# Fitting a minibinder to a MoaD/ThiS family protein

An arginine reaches out from a loop of our target, a bacterial MoaD/ThiS family protein, and pairs with a glutamate of the starting binder. This 93-residue minibinder lays three strands against the target.

Target sequence: MVKIRVAGIFSGLPMNELLEERYQAGDTPAALLGRLDKRKAVQRRFFSKVVKSGNGIFLLNGNRLELNDLKQKQLADGDEISVLSAIAGG

Starting binder: DELREELEEIARELRKILLKNRDKLSKKEKKKLIKKYKKRFFKIARKKYGGDGSGASIKIHFEVVNNGDSLELYVHVFYKSGGKIKMAIFRAD

In silico complex, binder last:
């Protein structure tokens, strides 16, 4: 299982949630978050929109990922991904 | 705003300590340090965001972001205002 922490404001919606997704061999963050988008774990295309916005911060076990790392970094079972907004809502 | 400046200072102080001691602190010691600063932060945050000052309406999330040789601290404060849940963010880098 991989844990996904979502914290911040995304398109005006405040979020502070912990999600889980089954680990699959060969998973990158992009592949795993893509599965969450397909099953609408948050909303339709939520993680895709965060990536496109350019305002999201992505972490793997507390270490910042660049956008290219989302497609290239290899996940391990038990990893934690954090998706944070850098924008204050208030 | 004086309360916001106090909150920013608490975040900056914690970030400096975490960076300076990143190789000296265990995961448990980092958790204890963060918990101590979260309590300090909460006492001030409830004054600014708690409405009645009680703090029952706020939630605070601390996130340490490692970026190579640098370290950032993000603090999300979720609070109610005008019947809506809002968020303030504090960044120390």
């Amino acid at each position: 299982m991989v844990k996904i922490r979502v914290a911040g404001i995304f398109s005006g919606l405040p979020m502070n949630e912990l999600l889980e997704e089954r680990y699959q061999a060969g998973d990158t963050p992009a592949a795993l978050l893509g599965r969450l988008d397909k099953r609408k774990a948050v909303q339709r295309r939520f993680f895709s929109k965060v990536v496109k916005s350019g305002n999201g911060i992505f972490l793997l076990n507390g270490n910042r990922l660049e956008l290219n790392d989302l497609k290239q970094k290899q996940l391990a079972d038990g990893d934690e991904i954090s998706v944070l907004s850098a924008i204050a809502g208030g | 705003d004086e309360l916001r400046e106090e909150l920013e200072e608490i975040a900056r102080e914690l970030r400096k300590i975490l960076l300076k001691n990143r190789d000296k602190l265990s995961k448990k010691e980092k958790k204890k340090l963060i918990k101590k600063y979260k309590k300090r932060f909460f006492k001030i945050a409830r004054k600014k965001y708690g409405g009645d000052g009680s703090g029952a309406s706020i939630k605070i999330h601390f996130e340490v972001v490692n970026n190579g040789d640098s370290l950032e601290l993000y603090v999300h404060v979720f609070y109610k205002s005008g019947g809506k849940i809002k968020m303030a963010i504090f960044r120390a880098d």

Every structure and outcome here comes from computation, and none has been measured.

## 1. N67R and H76R

Q: Binder N67 rests against target R64, while binder H76 touches target A7 and L84 and hydrogen-bonds to the S85 backbone. Do N67R and H76R together do anything to predicted binding?

A: Yes, they weaken it greatly. The mutant has no reliable modelled placement, so we cannot read its contacts or blame either arginine alone.

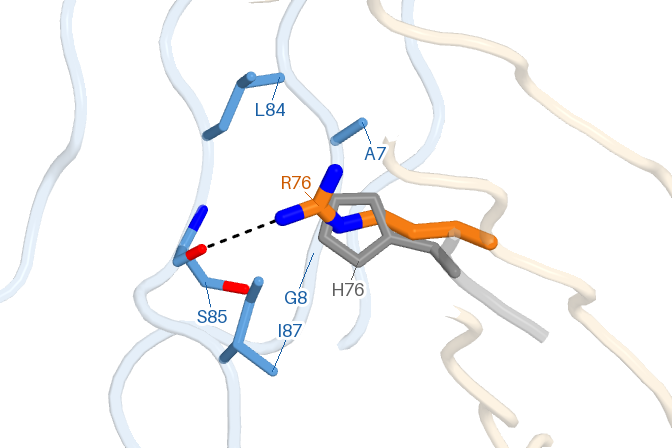
H76R near target A7, L84 and S85, with the old side chain gray, the new one orange and target residues blue. Here and below, any dashes link polar atoms that lie close in one sampled model; the description keeps to bonds found in a majority of the models.

## 2. I85V

Q: Binder I85, on the third strand, touches target P14. How should I85V rank against the best design so far, still the starting sequence?

A: About level in predicted binding. Valine still reaches P14, so the extra carbon seems dispensable. A tie does not displace the best design so far.

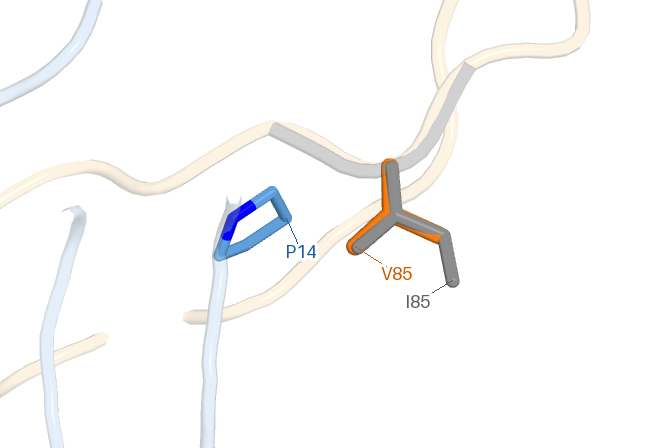
I85V beside target P14.

## 3. V65M and Y74Q

Q: Binder V65 sits against target L59 and R64, and binder Y74 against target I57. Is a mutant with V65M and Y74Q likely to gain or lose affinity?

A: It is predicted to lose affinity, and its position on the target is uncertain. A longer side chain at 65 or a missing ring at 74 could be responsible.

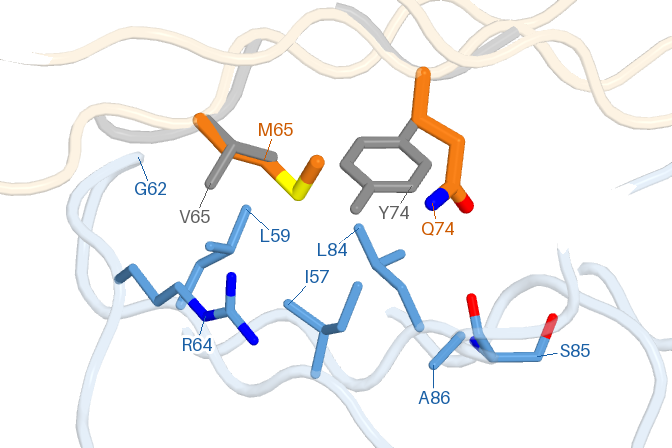
V65M and Y74Q with target I57, L59 and R64.

## 4. Y79E

Q: Binder Y79, on the second strand, makes no consistent target contact. Which way, if any, does Y79E move binding?

A: Neither way, in the prediction. Glutamate finds no lasting partner either, and binder H76 loses touch with target L84 at no evident cost.

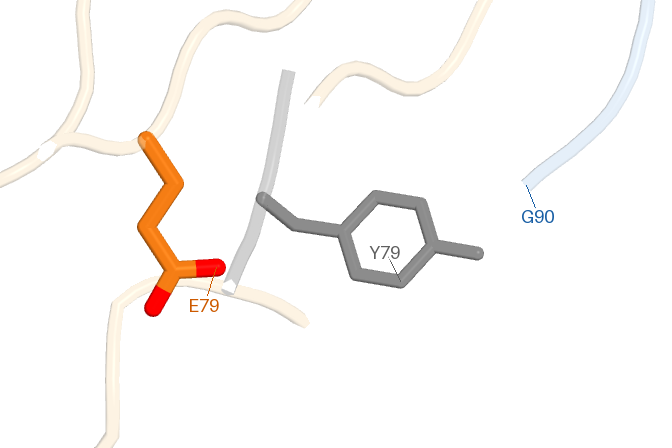
Y79E with target G90.

## 5. M87A

Q: Binder M87, on the third strand, lies against target loop residues G8 and I9. Does M87A affect binding at all?

A: Not really, it is computed to be neutral. Alanine keeps I9, while binder H76, F78 and I89 pick up target G8, A7 and I9, respectively, perhaps compensating for the shorter side chain. M87 stays.

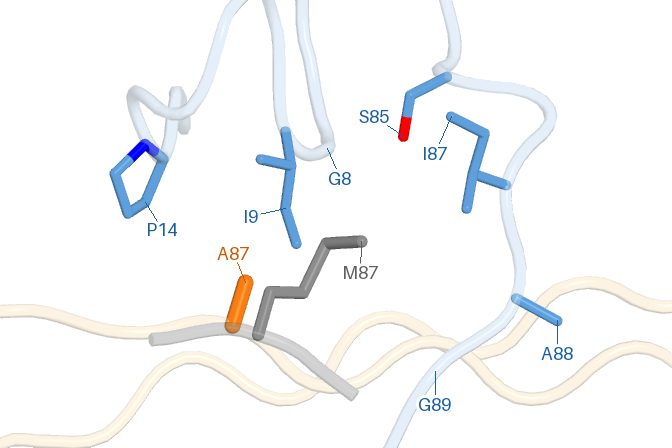
M87A near target G8, I9 and P14.

## 6. I89M

Q: Farther along that strand, binder I89 touches target A86, I87 and A88. Where does I89M rank against the best design so far?

A: Roughly level in modelled binding. Methionine keeps only A88, and binder H76 loses target L84. These contacts near the target's tail appear to matter little.

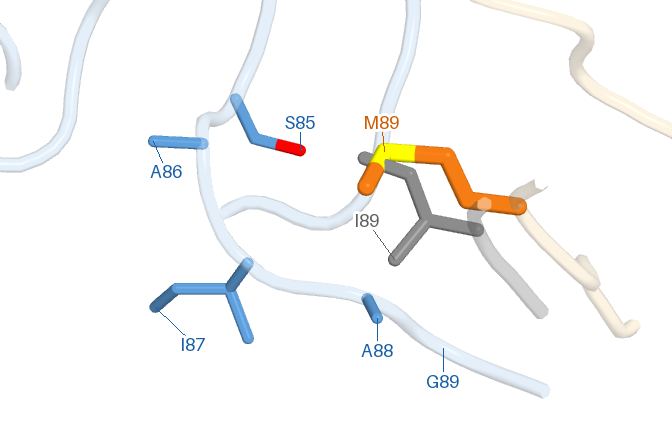
I89M alongside target A86, I87 and A88.

## 7. M87L

Q: M87L puts a branched side chain where the binder's methionine meets target G8 and I9. Should we expect affinity to rise or fall?

A: Likely neither; predicted affinity holds. Leucine touches the same residues and seems an adequate hydrophobic substitute.

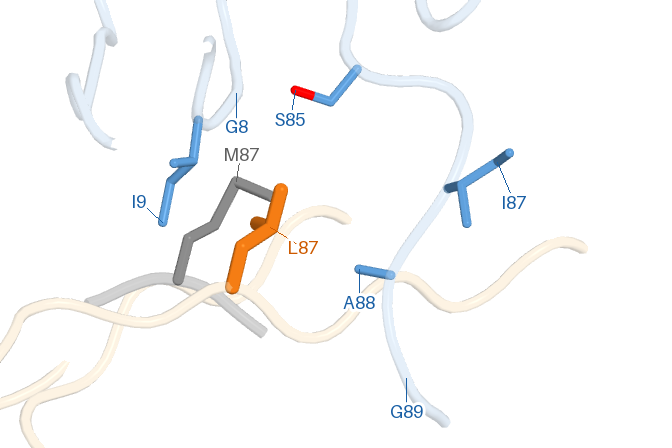
M87L beside target G8 and I9.

## 8. N66H

Q: Binder N66 makes backbone-to-backbone hydrogen bonds with target G62 and R64. It also touches target N63, and its side chain bonds to the G62 backbone. In which direction does N66H shift binding?

A: No real shift is predicted. Histidine touches G62 and N63 without the side-chain bond, while binder H76 loses target L84 and binder F78 loses target M15 and N16. The backbone pairing survives, which may explain the tolerance.

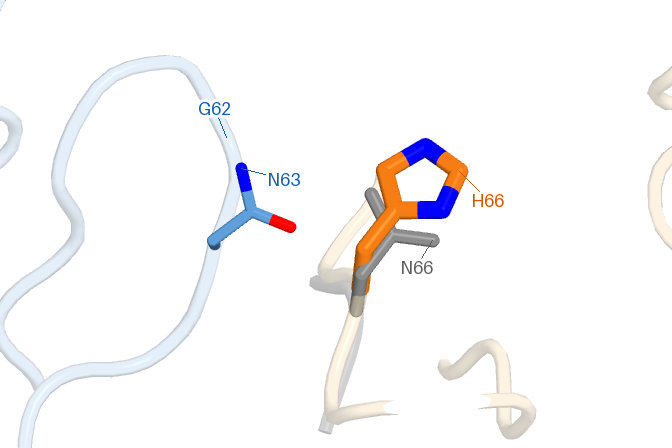
N66H next to target G62 and N63.

## 9. V65F and N66E

Q: On the first strand, binder V65 touches target L59 and R64, and binder N66 pairs with the target backbone at G62 and R64. Do V65F and N66E together change binding?

A: Yes, predicted binding drops sharply, and no dependable bound arrangement emerges. Added bulk or added charge might disturb the pairing, but this mutant cannot separate them.

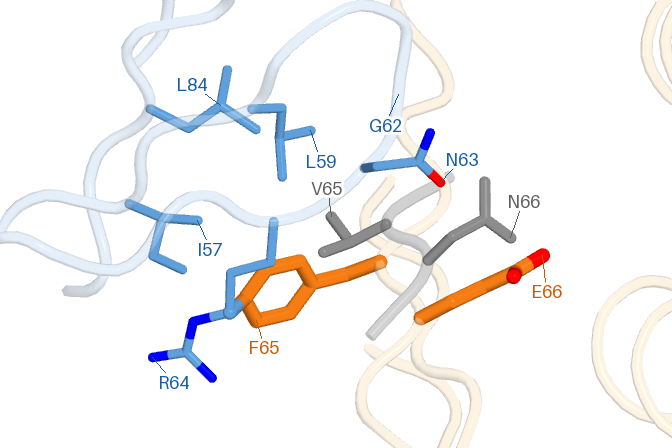
V65F and N66E with target L59, G62, N63 and R64.

## 10. F78Y and R91H

Q: Binder F78, on the second strand, touches target G8, P14, M15 and N16, whereas binder R91 has no regular target partner. How does a mutant with F78Y and R91H rank against the starting design?

A: Above it in predicted binding, so both mutations carry forward. Y78 keeps P14, M15 and N16 and hydrogen-bonds to the backbone of G8 and M15, although binder H76 loses target L84. H91 makes no consistent contact. The new hydroxyl is the likelier cause, but this pair does not isolate it.

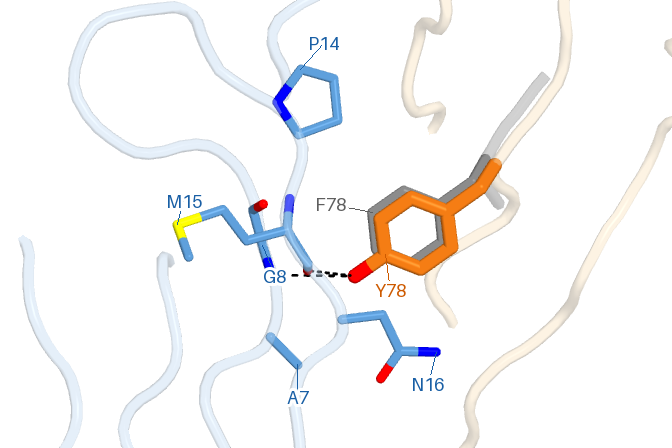
F78Y among target G8, P14, M15 and N16.

## 11. H76F

Q: In the best design so far, binder H76 on the second strand touches only target A7. Is H76F likely to gain or lose affinity?

A: It is predicted to gain a great deal, and the mutation is kept. Phenylalanine contacts target A7, G8 and L84. This patch is nonpolar, so a larger hydrophobic ring probably covers it better than polar histidine does.

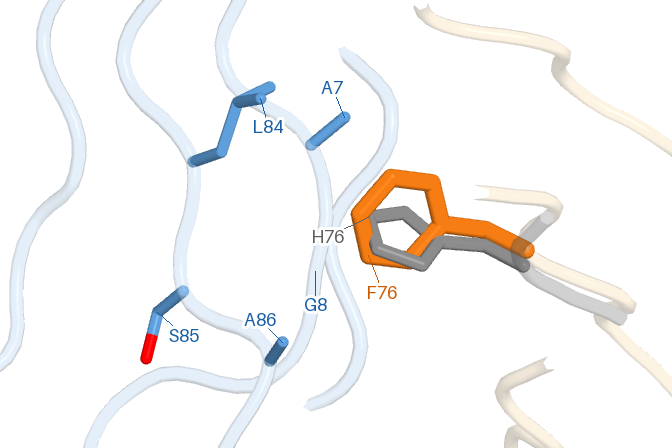
H76F facing target A7, G8 and L84.

## 12. V65F

Q: Binder V65 still nestles against target L59 and R64. Which way does V65F alone move binding?

A: Steeply downward in the prediction, so valine stays. The ring touches target L59 and G62 but leaves R64, whose salt bridge with binder E72 disappears. Phenylalanine is probably too bulky here, consistent with both earlier mutants that enlarged this position.

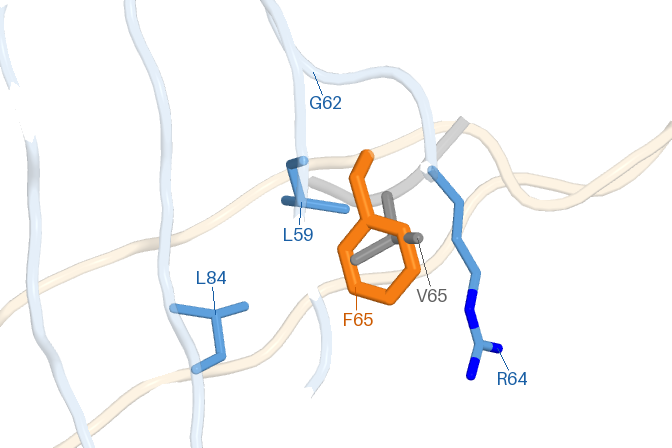
V65F near target L59, G62 and R64.

## 13. E63R and I89A

Q: Binder E63, on the first strand, touches target L59 and L84 and hydrogen-bonds to S82. Binder I89 now touches target A86. Do E63R and I89A make any difference?

A: Yes, they weaken predicted binding and are dropped. A89 retains A86, whereas R63 keeps L84, loses L59 and S82, and approaches the positive target R5. Binder H61 trades R5 for a hydrogen bond to target N16, binder R4 bonds to the target G89 backbone, and binder N67 meets target R64. Charge repulsion and the lost S82 bond may outweigh these gains, though neither mutation is tested alone.

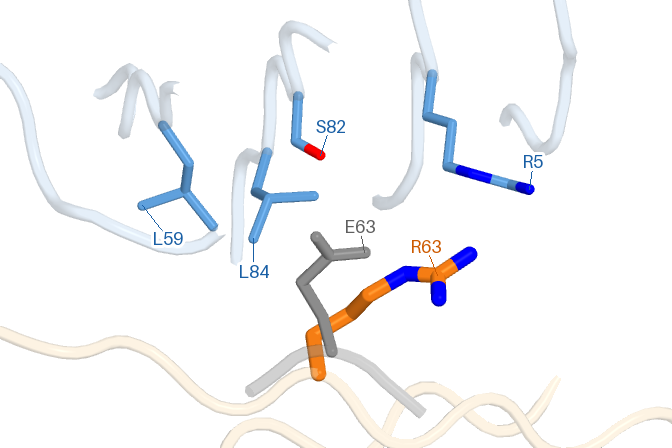
E63R with target R5, L59, S82 and L84.

## 14. N67S

Q: Binder loop residue N67 only grazes target R64 in the best design so far. How should N67S rank?

A: About level in computed binding, so N67 remains. Serine also just brushes R64. Binder E72 loses its salt bridge here without evident penalty, suggesting that this loss alone does not explain V65F.

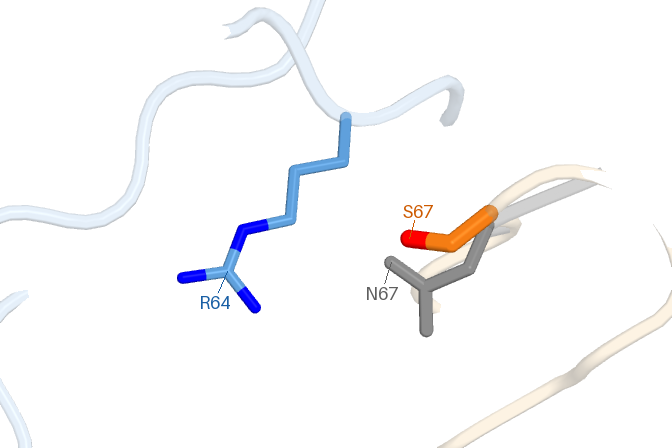
N67S beside target R64.

## 15. M87A

Q: With F76 and Y78 in the binder, its M87 touches target G8, I9 and P14. Is M87A likely to gain or lose affinity in this setting?

A: A gain is predicted, and the mutation is kept. Alanine retains I9 and P14, and binder I89 reaches target I9. That contact also appears when M87A is neutral, so it does not explain the difference. Perhaps a small residue lets the altered rings nearby settle better.

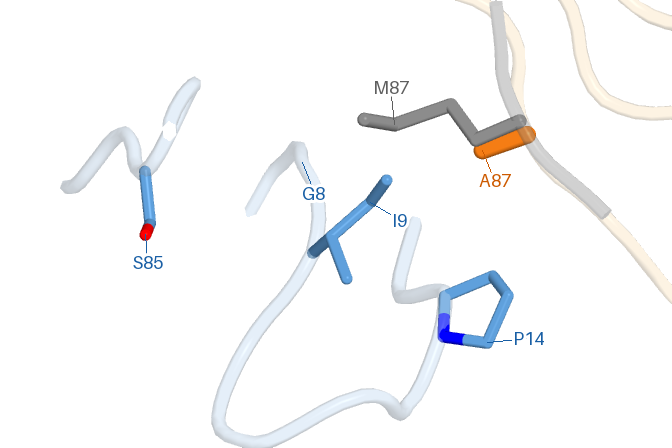
M87A with target G8, I9, P14 and S85.

## 16. Y78F

Q: Binder Y78 lies against target P14, M15 and N16 and bonds to the backbone of G8 and M15. Y78F removes only its hydroxyl. In which direction does binding go?

A: Downward, by prediction, so tyrosine stays. The ring contacts persist while the hydrogen bonds vanish, which supports a contribution from the hydroxyl itself.

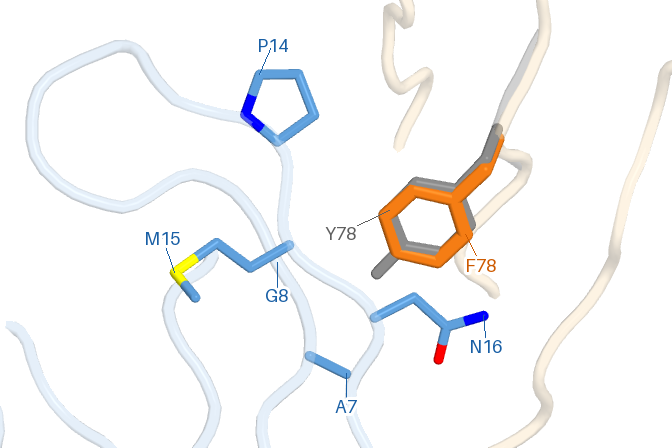
Y78F among target G8, P14, M15 and N16.

## What this target wants

The best design overall carries H76F, F78Y, M87A and R91H. It is predicted to bind far better than the start, with a confidently modelled interface.

Final binder: DELREELEEIARELRKILLKNRDKLSKKEKKKLIKKYKKRFFKIARKKYGGDGSGASIKIHFEVVNNGDSLELYVFVYYKSGGKIKAAIFHAD

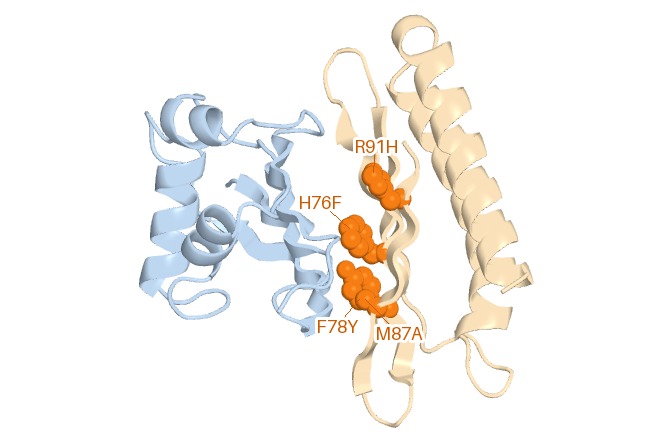
The final complex, with the target pale blue, the binder pale orange and side chains that differ from the start as orange spheres.

The predictions favor an aromatic second strand: phenylalanine at binder position 76 over target A7, G8 and L84, and tyrosine at 78 to bond with the target backbone. With those in place, alanine is preferred to methionine at 87. Binder Y74 covers target I57 and A86, though its own contribution is untested, as is that of H91.

On the first strand, they favor compact valine at binder position 65, backbone pairing at 66, and probably glutamate at 63 facing target S82. Binder positions 67, 79, 85 and 89 tolerate the single mutations tried. The predictions argue against a bulky ring at 65, against removing the hydroxyl at 78 and, less certainly because the mutations come in pairs, against arginine at 63 or 76.